# Interface mutations in a minibinder against a Bacillota SGNH hydrolase-type esterase

The starting design is a 94-residue minibinder that sets its fourth helix, first strand and nearby loops against a largely helical face of its target, an SGNH hydrolase-type esterase domain-containing protein from Bacillota. All structures here are computed rather than measured, so every effect on binding is a prediction.

Target sequence: MKEILCFGDSNTHGYMPGVGTRYPLDVRWSGRLAGLLGEGYHVVEEGLDGRTTAFEDELQPWRSGLGYIGGCVKSHAPLDLIIIMLGTNDAKTRYGVSAEEIGFGLRELIAKIETFFRYNGAHYGPCPKLLVISPVPMPQTGGDPEFNEESLKKQAGLKAVYRPIAEEMGCAFAAAEDWIGPDLLGEDYCHYLPEAHRIFAEKTAQLVRELLG

Starting binder sequence: DDDDFDEDEVARLSWKEKLRLLARRMGREYGGPVRPPFRLPSGRVVVVEDEDDVDDLDEDDEEMEEAFKRYLRFLKRVRYGTPSLRRLIRALAR

Co-folded model of the target and the binder:
Amino acid sequence: MKEILCFGDSNTHGYMPGVGTRYPLDVRWSGRLAGLLGEGYHVVEEGLDGRTTAFEDELQPWRSGLGYIGGCVKSHAPLDLIIIMLGTNDAKTRYGVSAEEIGFGLRELIAKIETFFRYNGAHYGPCPKLLVISPVPMPQTGGDPEFNEESLKKQAGLKAVYRPIAEEMGCAFAAAEDWIGPDLLGEDYCHYLPEAHRIFAEKTAQLVRELLG
Amino acid sequence: DDDDFDEDEVARLSWKEKLRLLARRMGREYGGPVRPPFRLPSGRVVVVEDEDDVDDLDEDDEEMEEAFKRYLRFLKRVRYGTPSLRRLIRALAR
């Protein structure tokens, strides 16, 4: 049994634009992924609305990926692969961080995972493979004032920031914007439509098979 | 004791000495370098695997100094590490 952890934000949780509830399991990409991979794979879903790489939301706790990842990997180990897609929410005006600082957040998140398994592998198993996916940047501002024009610029830069970090830290890398055009985002220009979830799951399944064989 | 240092003395260190101190602490506590490499706006790439690498940096390297300061602000912002490391980071960021 190959154990796969999907660690992400609202687009991993399956937030339904305009509605605000969660897409069904067979629609959201992490559930579709499980169906595509089939027997021999188990997909663990850890998508949380508003999750960032490393920045706490003073108004809604638990949104920092870095703050949560330790307990998360302990609970789900042993793991064969962790898929990380974060960064969209880091660009919100409330955090006041640059794309470079979002990259620092990703770097430290990866480092925390790798360090945990280095020192705890006898109990929790070897360090899983890691796949970093840069999120689709918002094509335009929507109704949420936390995503302004500067937020768009930060998001647009994440592919270029994330790729060298992933390479240097021994992670596989993909950019969701290479798979999903802006026409597959909802009216909020942020959250994926069902067709985007389908494509994301298919591309991700392909990568999982390449990484885990 | 990892808390056995004078915060005011640390705050007065040059940026290179601050980077050296961070590199030493990161190597001891996390078994790895200051998260390399620093990718600078000019396209330069600076690797600090240990405190000896700091000797090759120029004190007047403003681009690297600013990159290091941005990294310190990030570490402080996210409350990185153990309480002892957080105390050190706060002093370094002063």
């Amino acid at each position: 049994m190959k154990e796969i952890l999907c660690f992400g934000d609202s687009n991993t949780h399956g937030y339904m634009p305009g509605v605000g509830t969660r897409y069904p399991l067979d629609v959201r990409w992490s559930g579709r992924l499980a169906g595509l991979l089939g027997e021999g794979y188990h997909v663990v879903e850890e998508g949380l609305d508003g999750r960032t790489t490393a920045f706490e939301d003073e108004l809604q706790p638990w949104r920092s990926g870095l703050g949560y990842i330790g307990g998360c990997v302990k609970s789900h180990a042993p793991l064969d692969l962790i898929i990380i897609m974060l960064g969209t929410n880091d660009a919100k005006t409330r955090y006041g961080v640059s794309a470079e600082e979002i990259g620092f957040g990703l770097r430290e998140l990866i480092a925390k995972i790798e360090t945990f398994f280095r020192y705890n592998g006898a109990h929790y198993g070897p360090c899983p493979k890691l796949l970093v996916i840069s999120p689709v940047p918002m094509p335009q501002t929507g109704g949420d004032p936390e995503f302004n024009e500067e937020s768009l610029k930060k998001q647009a830069g994440l592919k270029a920031v994330y790729r060298p970090i992933a390479e240097e830290m021994g992670c596989a890398f993909a950019a969701a914007e290479d798979w999903i055009g802006p026409d597959l985002l909802g009216e909020d220009y942020c959250h994926y439509l069902p067709e985007a979830h389908r494509i994301f799951a298919e591309k991700t399944a392909q990568l999982v098979r390449e990484l885990l064989g | 004791d990892d808390d056995d240092f004078d915060e005011d003395e640390v705050a007065r260190l040059s940026w290179k000495e601050k980077l050296r101190l961070l590199a030493r602490r990161m190597g001891r506590e996390y078994g790895g370098p200051v998260r390399p490499p620093f990718r600078l706006p000019s396209g330069r790439v600076v690797v600090v695997e240990d405190e000896d690498d700091v000797d090759d940096l120029d004190e007047d390297d403003e681009e690297m100094e600013e990159a290091f300061k941005r990294y310190l602000r990030f570490l402080k912002r996210v409350r990185y590490g153990t309480p002892s490391l957080r105390r050190l980071i706060r002093a370094l960021a002063r």

From the fourth helix, binder Phe74 rests among target Ala54, Phe55, Phe104, Gly105 and Glu108, with binder Val78 alongside. Binder Tyr71 and Tyr80 hydrogen-bond to target Glu108, which also forms a salt bridge with binder Arg35. Binder Arg39 and Arg70 pair with target Glu168 and Glu100, respectively.

Each variant is made from, and compared with, the baseline, meaning the best design so far. Mutated positions always belong to the binder.

## Variant 1

Mutating proline 36 to arginine and proline 37 to isoleucine is predicted to be strongly beneficial. Pro36 only grazes target Arg107, whereas Arg36 forms a salt bridge with target Glu108. Ile37 stays against target Glu168 and adds a backbone hydrogen bond to target Arg107.

The binder repositions: its Arg35 gives up target Glu108, while its Tyr30 hydrogen-bonds to that carboxylate and meets target Lys112. Better pairing of the acid may underlie the gain, though neither mutation is tested alone. Both are carried forward as the new baseline.

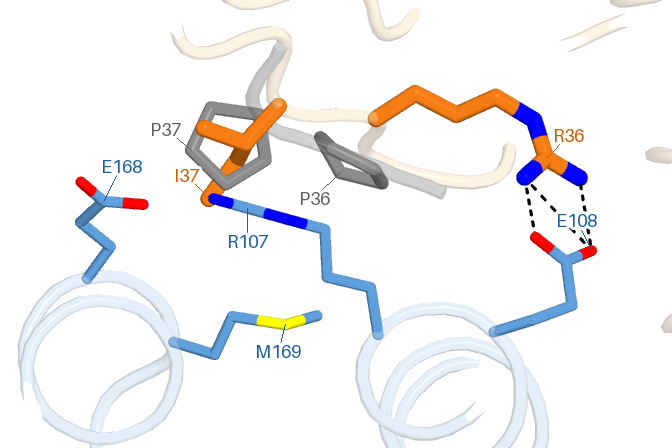
Proline 36 to arginine and proline 37 to isoleucine, with the old binder superposed on the new pose, old side chains in gray, new ones in orange, and target Arg107, Glu108, Glu168 and Met169 in blue. Throughout, dashed lines are the polar contacts of just the one model drawn; the text goes by what most predictions agree on, which may be fewer bonds.

## Variant 2

Methionine 26 to asparagine, with arginine 36 to tyrosine, is predicted to be strongly deleterious. Asn26 hydrogen-bonds to target Glu108 and Lys112, where methionine makes little contact. However, Tyr36 leaves the interface, and target Glu108 loses its salt bridge and its hydrogen bond to binder Tyr30. A neutral amide may be poor compensation for a charged partner.

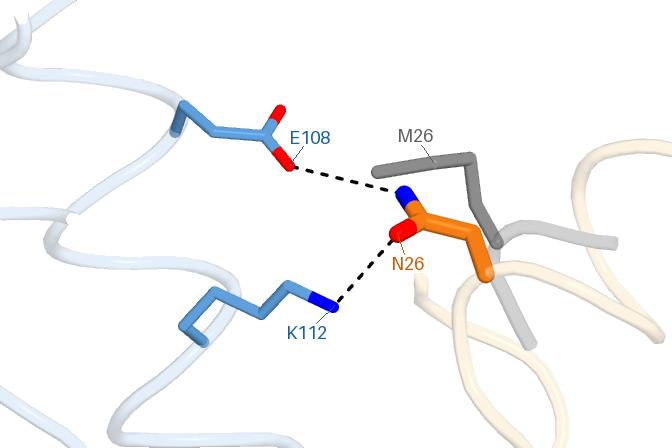
Methionine 26 to asparagine, beside target Glu108 and Lys112.

## Variant 3

Changing arginine 77 to phenylalanine and tyrosine 80 to valine is predicted to be deleterious. Phe77 lacks the arginine's contact with target Val97. Tyr80 lies against target Leu66 and Gly67 and hydrogen-bonds to target Lys112, and valine, shorter and without a hydroxyl, replaces none of this.

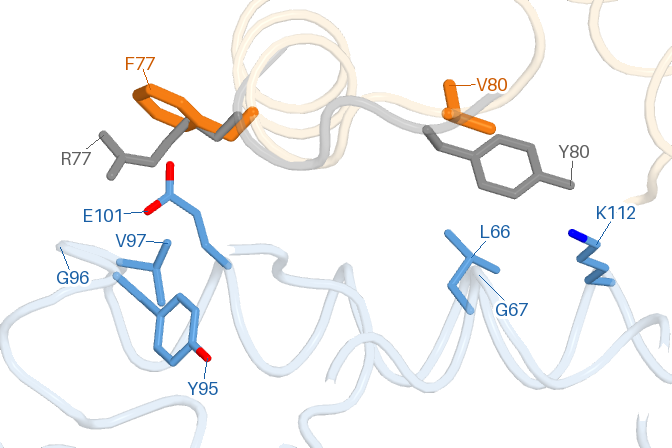
Arginine 77 to phenylalanine and tyrosine 80 to valine, with target Leu66, Gly67, Val97, Glu101 and Lys112.

## Variant 4

Together, tyrosine 30 to phenylalanine and isoleucine 37 to phenylalanine are predicted to be deleterious. Phe30 stays against target Lys112 and Thr115 but has no hydroxyl to offer target Glu108. Phe37 keeps the backbone hydrogen bond and trades target Glu168 for Met169. Binder Tyr80 also loses its bond to target Lys112, so lost polar pairing may outweigh new contacts elsewhere.

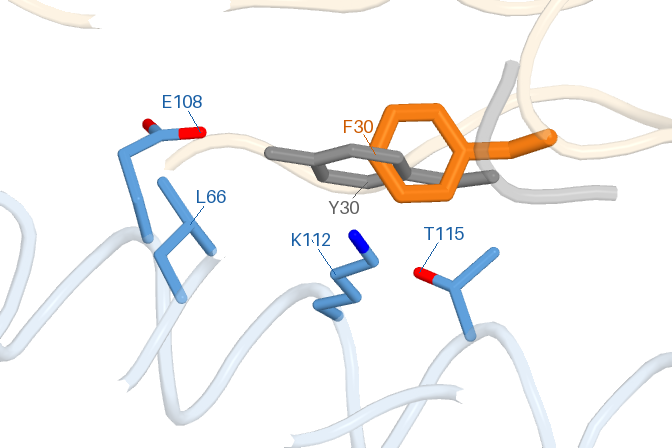
Tyrosine 30 to phenylalanine, near target Leu66, Glu108, Lys112 and Thr115.

## Variant 5

The combination of tyrosine 30 to lysine, glycine 32 to tryptophan and valine 34 to proline is predicted to be highly deleterious. Despite its charge, Lys30 does not inherit the tyrosine's bond to target Glu108, and neither Trp32 nor Pro34 gains a firm contact. The binder moves, breaking the salt bridges from its Glu49 and Arg79 to target Arg118 and Glu58, respectively.

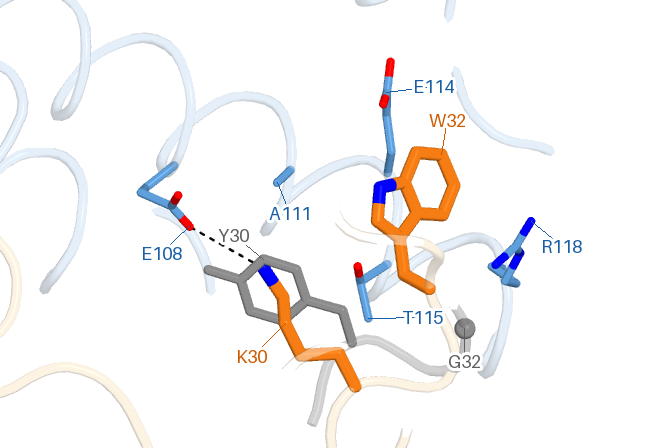
Tyrosine 30 to lysine and glycine 32 to tryptophan near target Glu108, Thr115 and Arg118, with the old binder overlaid on the new pose.

## Variant 6

Valine 34 to tryptophan, arginine 36 to histidine and phenylalanine 74 to glutamine are jointly predicted to be strongly deleterious. The binder cannot be placed reliably, so its new contacts are unknown. Removing both the arginine that pairs with target Glu108 and the ring that covers target Phe55 and Phe104 is a plausible cause.

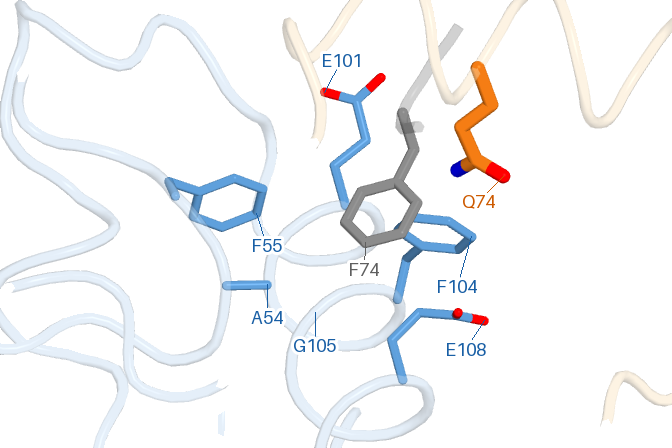
Phenylalanine 74 to glutamine, with target Ala54, Phe55, Phe104, Gly105 and Glu108.

## Variant 7

Mutation of glycine 32 to phenylalanine and proline 33 to arginine is predicted to be highly deleterious. Phe32 settles against target Thr115 and Arg118, but Arg33 forfeits the proline's contact with target Tyr119. In the altered pose, binder Tyr30 loses packing and binder Glu49 loses its salt bridge. The loop may depend on the distinctive backbone geometries of glycine and proline.

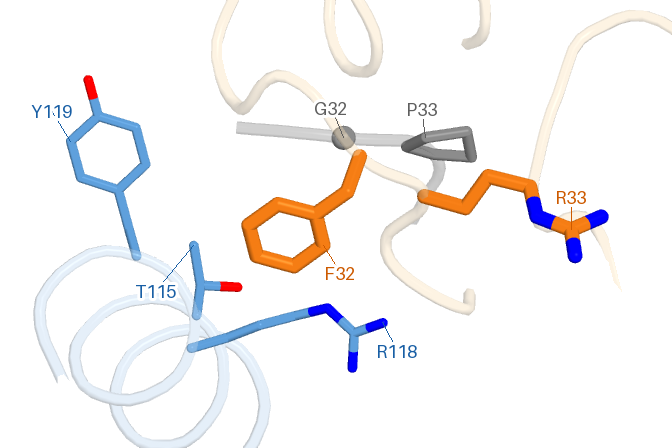
Glycine 32 to phenylalanine and proline 33 to arginine near target Thr115, Arg118 and Tyr119, with the old binder superposed on the new pose.

## Variant 8

A variant carrying valine 78 to glutamine, arginine 79 to asparagine and tyrosine 80 to threonine is predicted to be strongly deleterious. Gln78 gains target Leu66 and a backbone hydrogen bond with target Glu56, but leaves target Phe55. Uncharged Asn79 cannot keep the salt bridge to target Glu58, and Thr80 exchanges the tyrosine's partners for target Glu56. The new contacts appear to be worth less than the old.

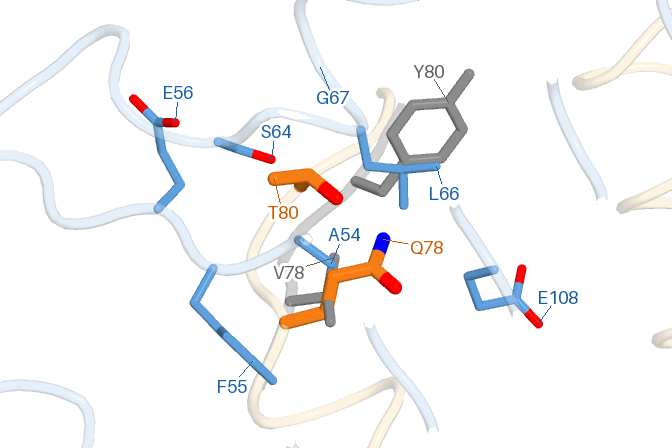
Valine 78 to glutamine and tyrosine 80 to threonine, with target Ala54, Phe55, Glu56 and Leu66.

## Variant 9

Combining glycine 32 to methionine, arginine 35 to glycine and arginine 77 to tyrosine is predicted to be highly deleterious. No dependable arrangement of the complex emerges. In the baseline, Gly32 and Arg35 only brush the target and Arg77 leans on target Val97, so these contacts do not explain so large an effect.

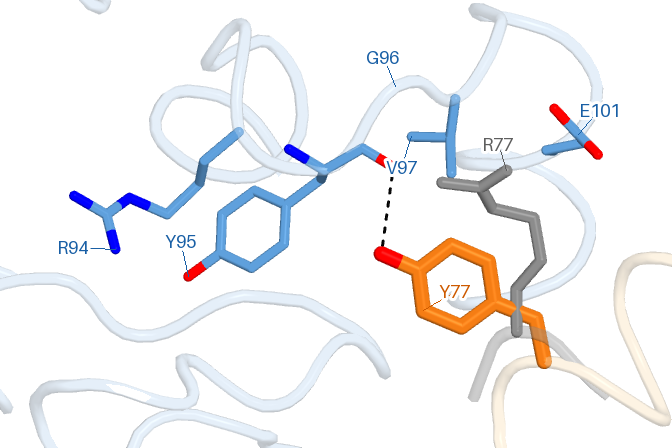
Arginine 77 to tyrosine, with target Tyr95, Gly96, Val97 and Glu101.

## Variant 10

Glycine 31 to isoleucine, paired with isoleucine 37 to proline, is predicted to be deleterious. Pro37 keeps the backbone hydrogen bond to target Arg107 and adds contact with target Met169, while Ile31 remains as peripheral as the glycine. The contacts offer no clear cause, although a branched residue might strain the loop.

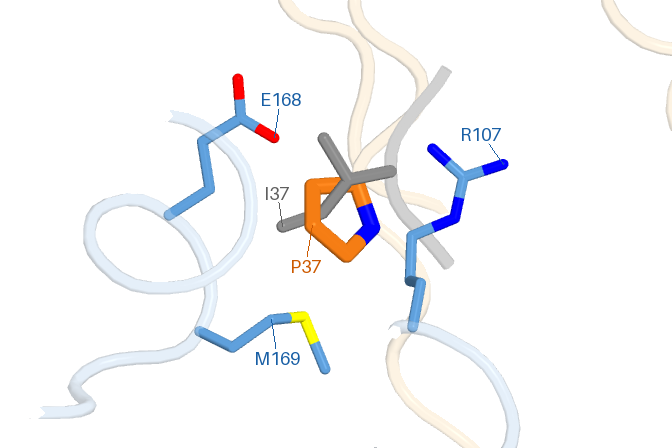
Isoleucine 37 to proline, beside target Arg107, Glu168 and Met169.

## Variant 11

Mutating tyrosine 30 to phenylalanine, proline 33 to glutamate and tyrosine 80 to leucine is predicted to be strongly deleterious. The tyrosines' hydrogen bonds to target Glu108 and Lys112 disappear, along with their packing. Phe30 instead bonds through its backbone to target Arg118, and Glu33 loses target Tyr119. Binder Glu49 and Arg79 also lose their salt bridges, suggesting a general loosening.

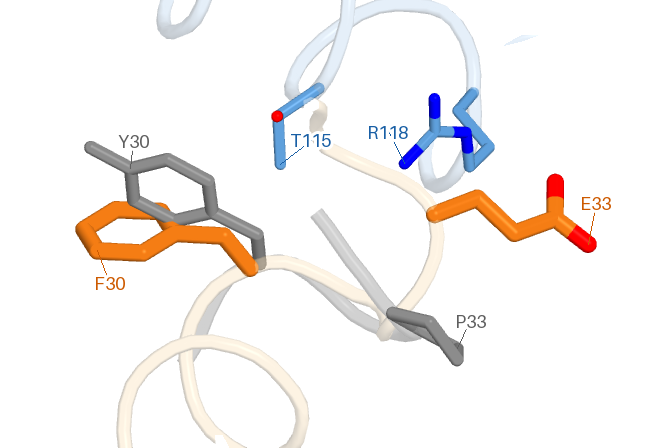
Tyrosine 30 to phenylalanine and proline 33 to glutamate near target Thr115 and Arg118, with the old binder overlaid on the new pose.

## Variant 12

Glycine 32 to histidine, arginine 36 to asparagine and valine 45 to asparagine are together predicted to be highly deleterious. The binder's placement is too uncertain to interpret. Of the replaced residues, only Arg36 engages the target firmly, making the loss of its charge beside target Glu108 one possible explanation.

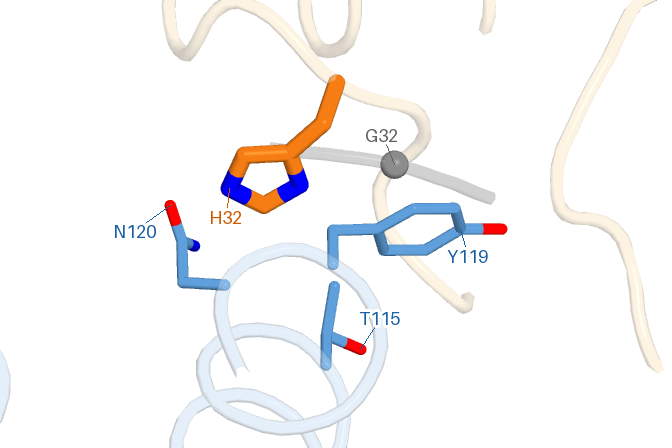
Glycine 32 to histidine, with target Thr115, Tyr119 and Asn120.

## Variant 13

Changing arginine 77 to histidine and tyrosine 80 to phenylalanine is predicted to be deleterious. His77 lets go of target Val97. Phe80 lies against target Leu66, Phe104 and Glu108 but lacks the hydroxyl for target Lys112. As the binder resettles, its Tyr71 loses the bond to target Glu108 and its Phe74 leaves target Phe55, which may weaken the center of the interface.

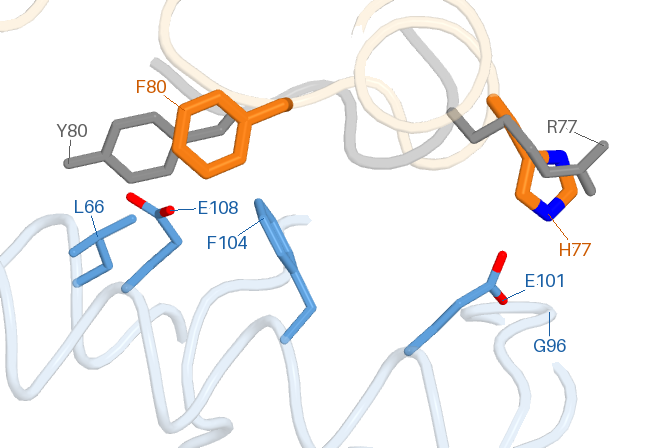
Arginine 77 to histidine and tyrosine 80 to phenylalanine near target Leu66, Glu101, Phe104 and Glu108, with the old binder superposed on the new pose.

## Variant 14

The set of proline 33 to aspartate, valine 46 to isoleucine and valine 78 to leucine is predicted to be deleterious. Asp33 replaces the proline's packing with backbone hydrogen bonds to target Arg118 and Tyr119. Leu78 meets target Ala54 and Phe55, as valine does, and position 46 stays off the interface. Reduced packing by binder Tyr30 and Tyr80 may contribute.

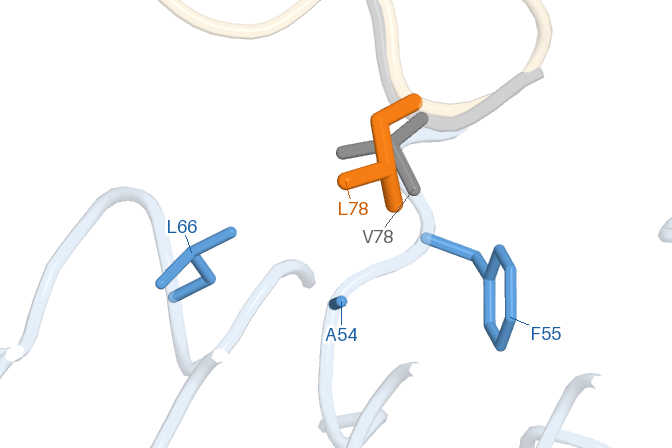
Valine 78 to leucine, beside target Ala54, Phe55 and Leu66.

## Variant 15

Arginine 70 to tyrosine, with arginine 77 to tyrosine, is predicted to be strongly deleterious. Contacts nonetheless grow: Tyr70 hydrogen-bonds to target Glu101 and meets target Phe104, while Tyr77 keeps target Val97 and bonds to the backbone of target Tyr95. These gains do not explain the result, which may reflect the removal of positive charge near target Glu100 and Glu101.

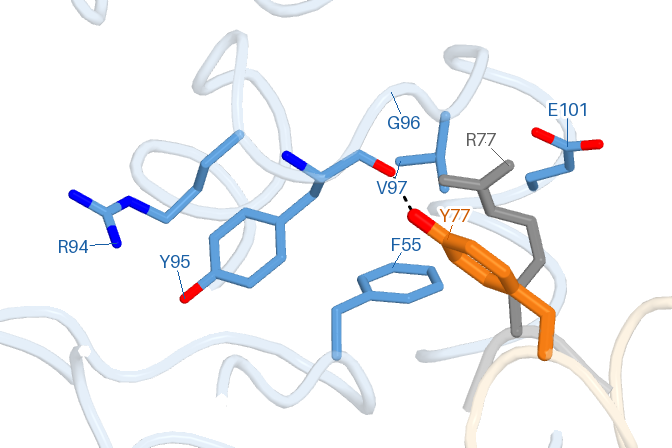
Arginine 77 to tyrosine, near target Phe55, Tyr95, Val97 and Glu101.

## Variant 16

Mutation of arginine 35 to methionine and tyrosine 80 to tryptophan is predicted to be highly deleterious. Position 35 remains marginal but loses its charge. Trp80 retains only target Leu66, giving up target Gly67 and the hydrogen bond to target Lys112. A larger ring seems no substitute for a well-placed hydroxyl, though its effect is not isolated.

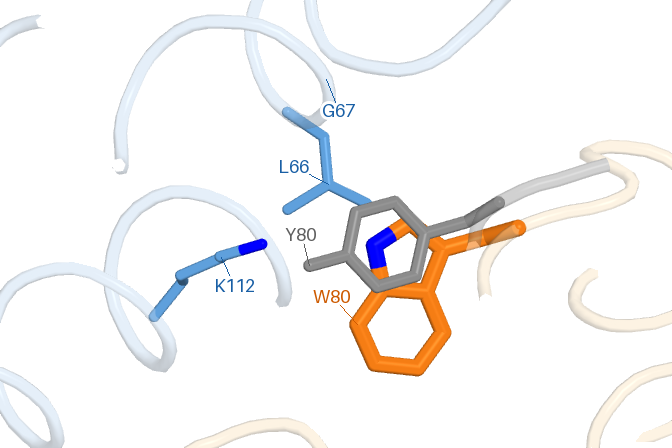
Tyrosine 80 to tryptophan, with target Leu66, Gly67 and Lys112.

## Variant 17

Together, tyrosine 30 to leucine and proline 33 to serine are predicted to be strongly deleterious. Leu30 loses target Glu108 and Lys112 and only skims target Thr115. Ser33 trades contact with target Tyr119 for a backbone hydrogen bond to target Arg118. Binder Tyr80 also loses its bond to target Lys112, suggesting that the tyrosines cooperate around this lysine.

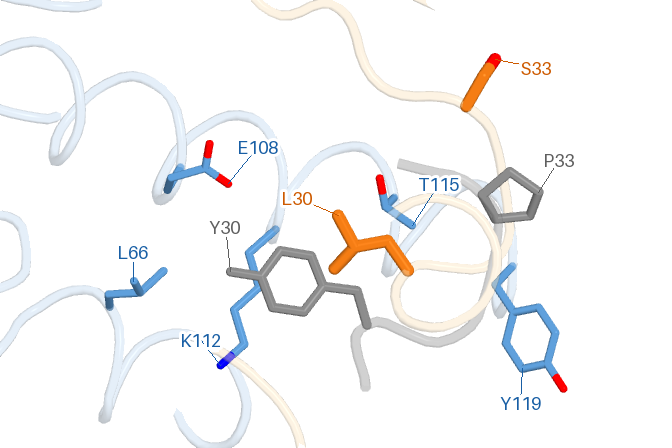
Tyrosine 30 to leucine and proline 33 to serine, with target Glu108, Lys112, Thr115 and Tyr119.

## Variant 18

Combining serine 14 to proline, isoleucine 37 to proline and lysine 69 to arginine is predicted to be beneficial. Pro37 keeps the contacts with target Arg107 and Glu168 and adds target Met169. Binder Arg35 and Arg39 gain contacts with target Glu168, and binder Arg70 with target Phe104.

Positions 14 and 69 make no lasting contact before or after, so any contribution is presumably indirect, perhaps through a stiffer loop at Pro14. Pro37 also occurs in the deleterious variant 10 and cannot be credited alone. All three mutations are kept.

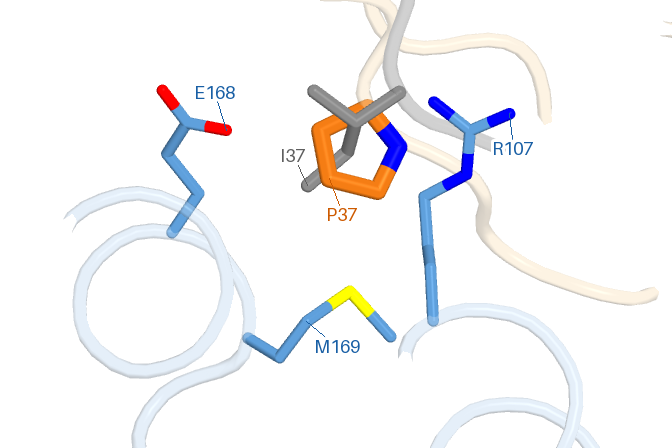
Isoleucine 37 to proline, with target Arg107, Glu168 and Met169.

## The final design

Variant 18 is the best design overall. Its interface is modeled with confidence, and its net mutations are predicted to be strongly beneficial relative to the start: serine 14 to proline, proline 36 to arginine and lysine 69 to arginine. Position 37 returns to its original proline.

Final binder sequence: DDDDFDEDEVARLPWKEKLRLLARRMGREYGGPVRRPFRLPSGRVVVVEDEDDVDDLDEDDEEMEEAFRRYLRFLKRVRYGTPSLRRLIRALAR

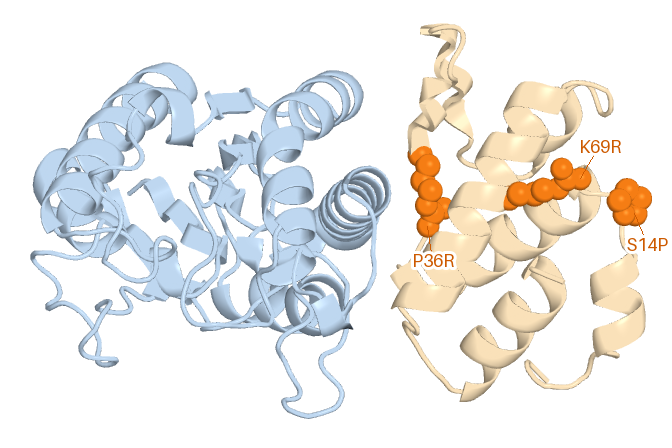
The final complex, with the target in pale blue, the binder in pale orange and side chains that differ from the start as orange spheres.

## What the target wants from a binder

Every variant combines mutations, so preferences at single positions are inferences. The predictions favor surrounding target Glu108 with a positive charge and hydroxyl groups, supplied by binder Arg36, Tyr30 and Tyr71. Next to these, they favor an aromatic ring at binder position 74 and a compact nonpolar residue at 78 over target Ala54 and Phe55, with a tyrosine at 80 spanning target Leu66 and Lys112.

Around this center, the predictions favor complementary charges. Binder Arg39, Arg70, Arg77 and Arg79 pair with target Glu168, Glu100, Glu101 and Glu58, respectively, and binder Glu49 with target Arg118. At binder position 37, either proline or isoleucine supports the backbone hydrogen bond to target Arg107.

The predictions disfavor variants that replace binder Tyr30 or Tyr80, even with other aromatics, remove the charge at 36 or 77, or alter the glycine and proline loop at 31 to 33. New contacts made at the expense of these features are not predicted to repay the loss.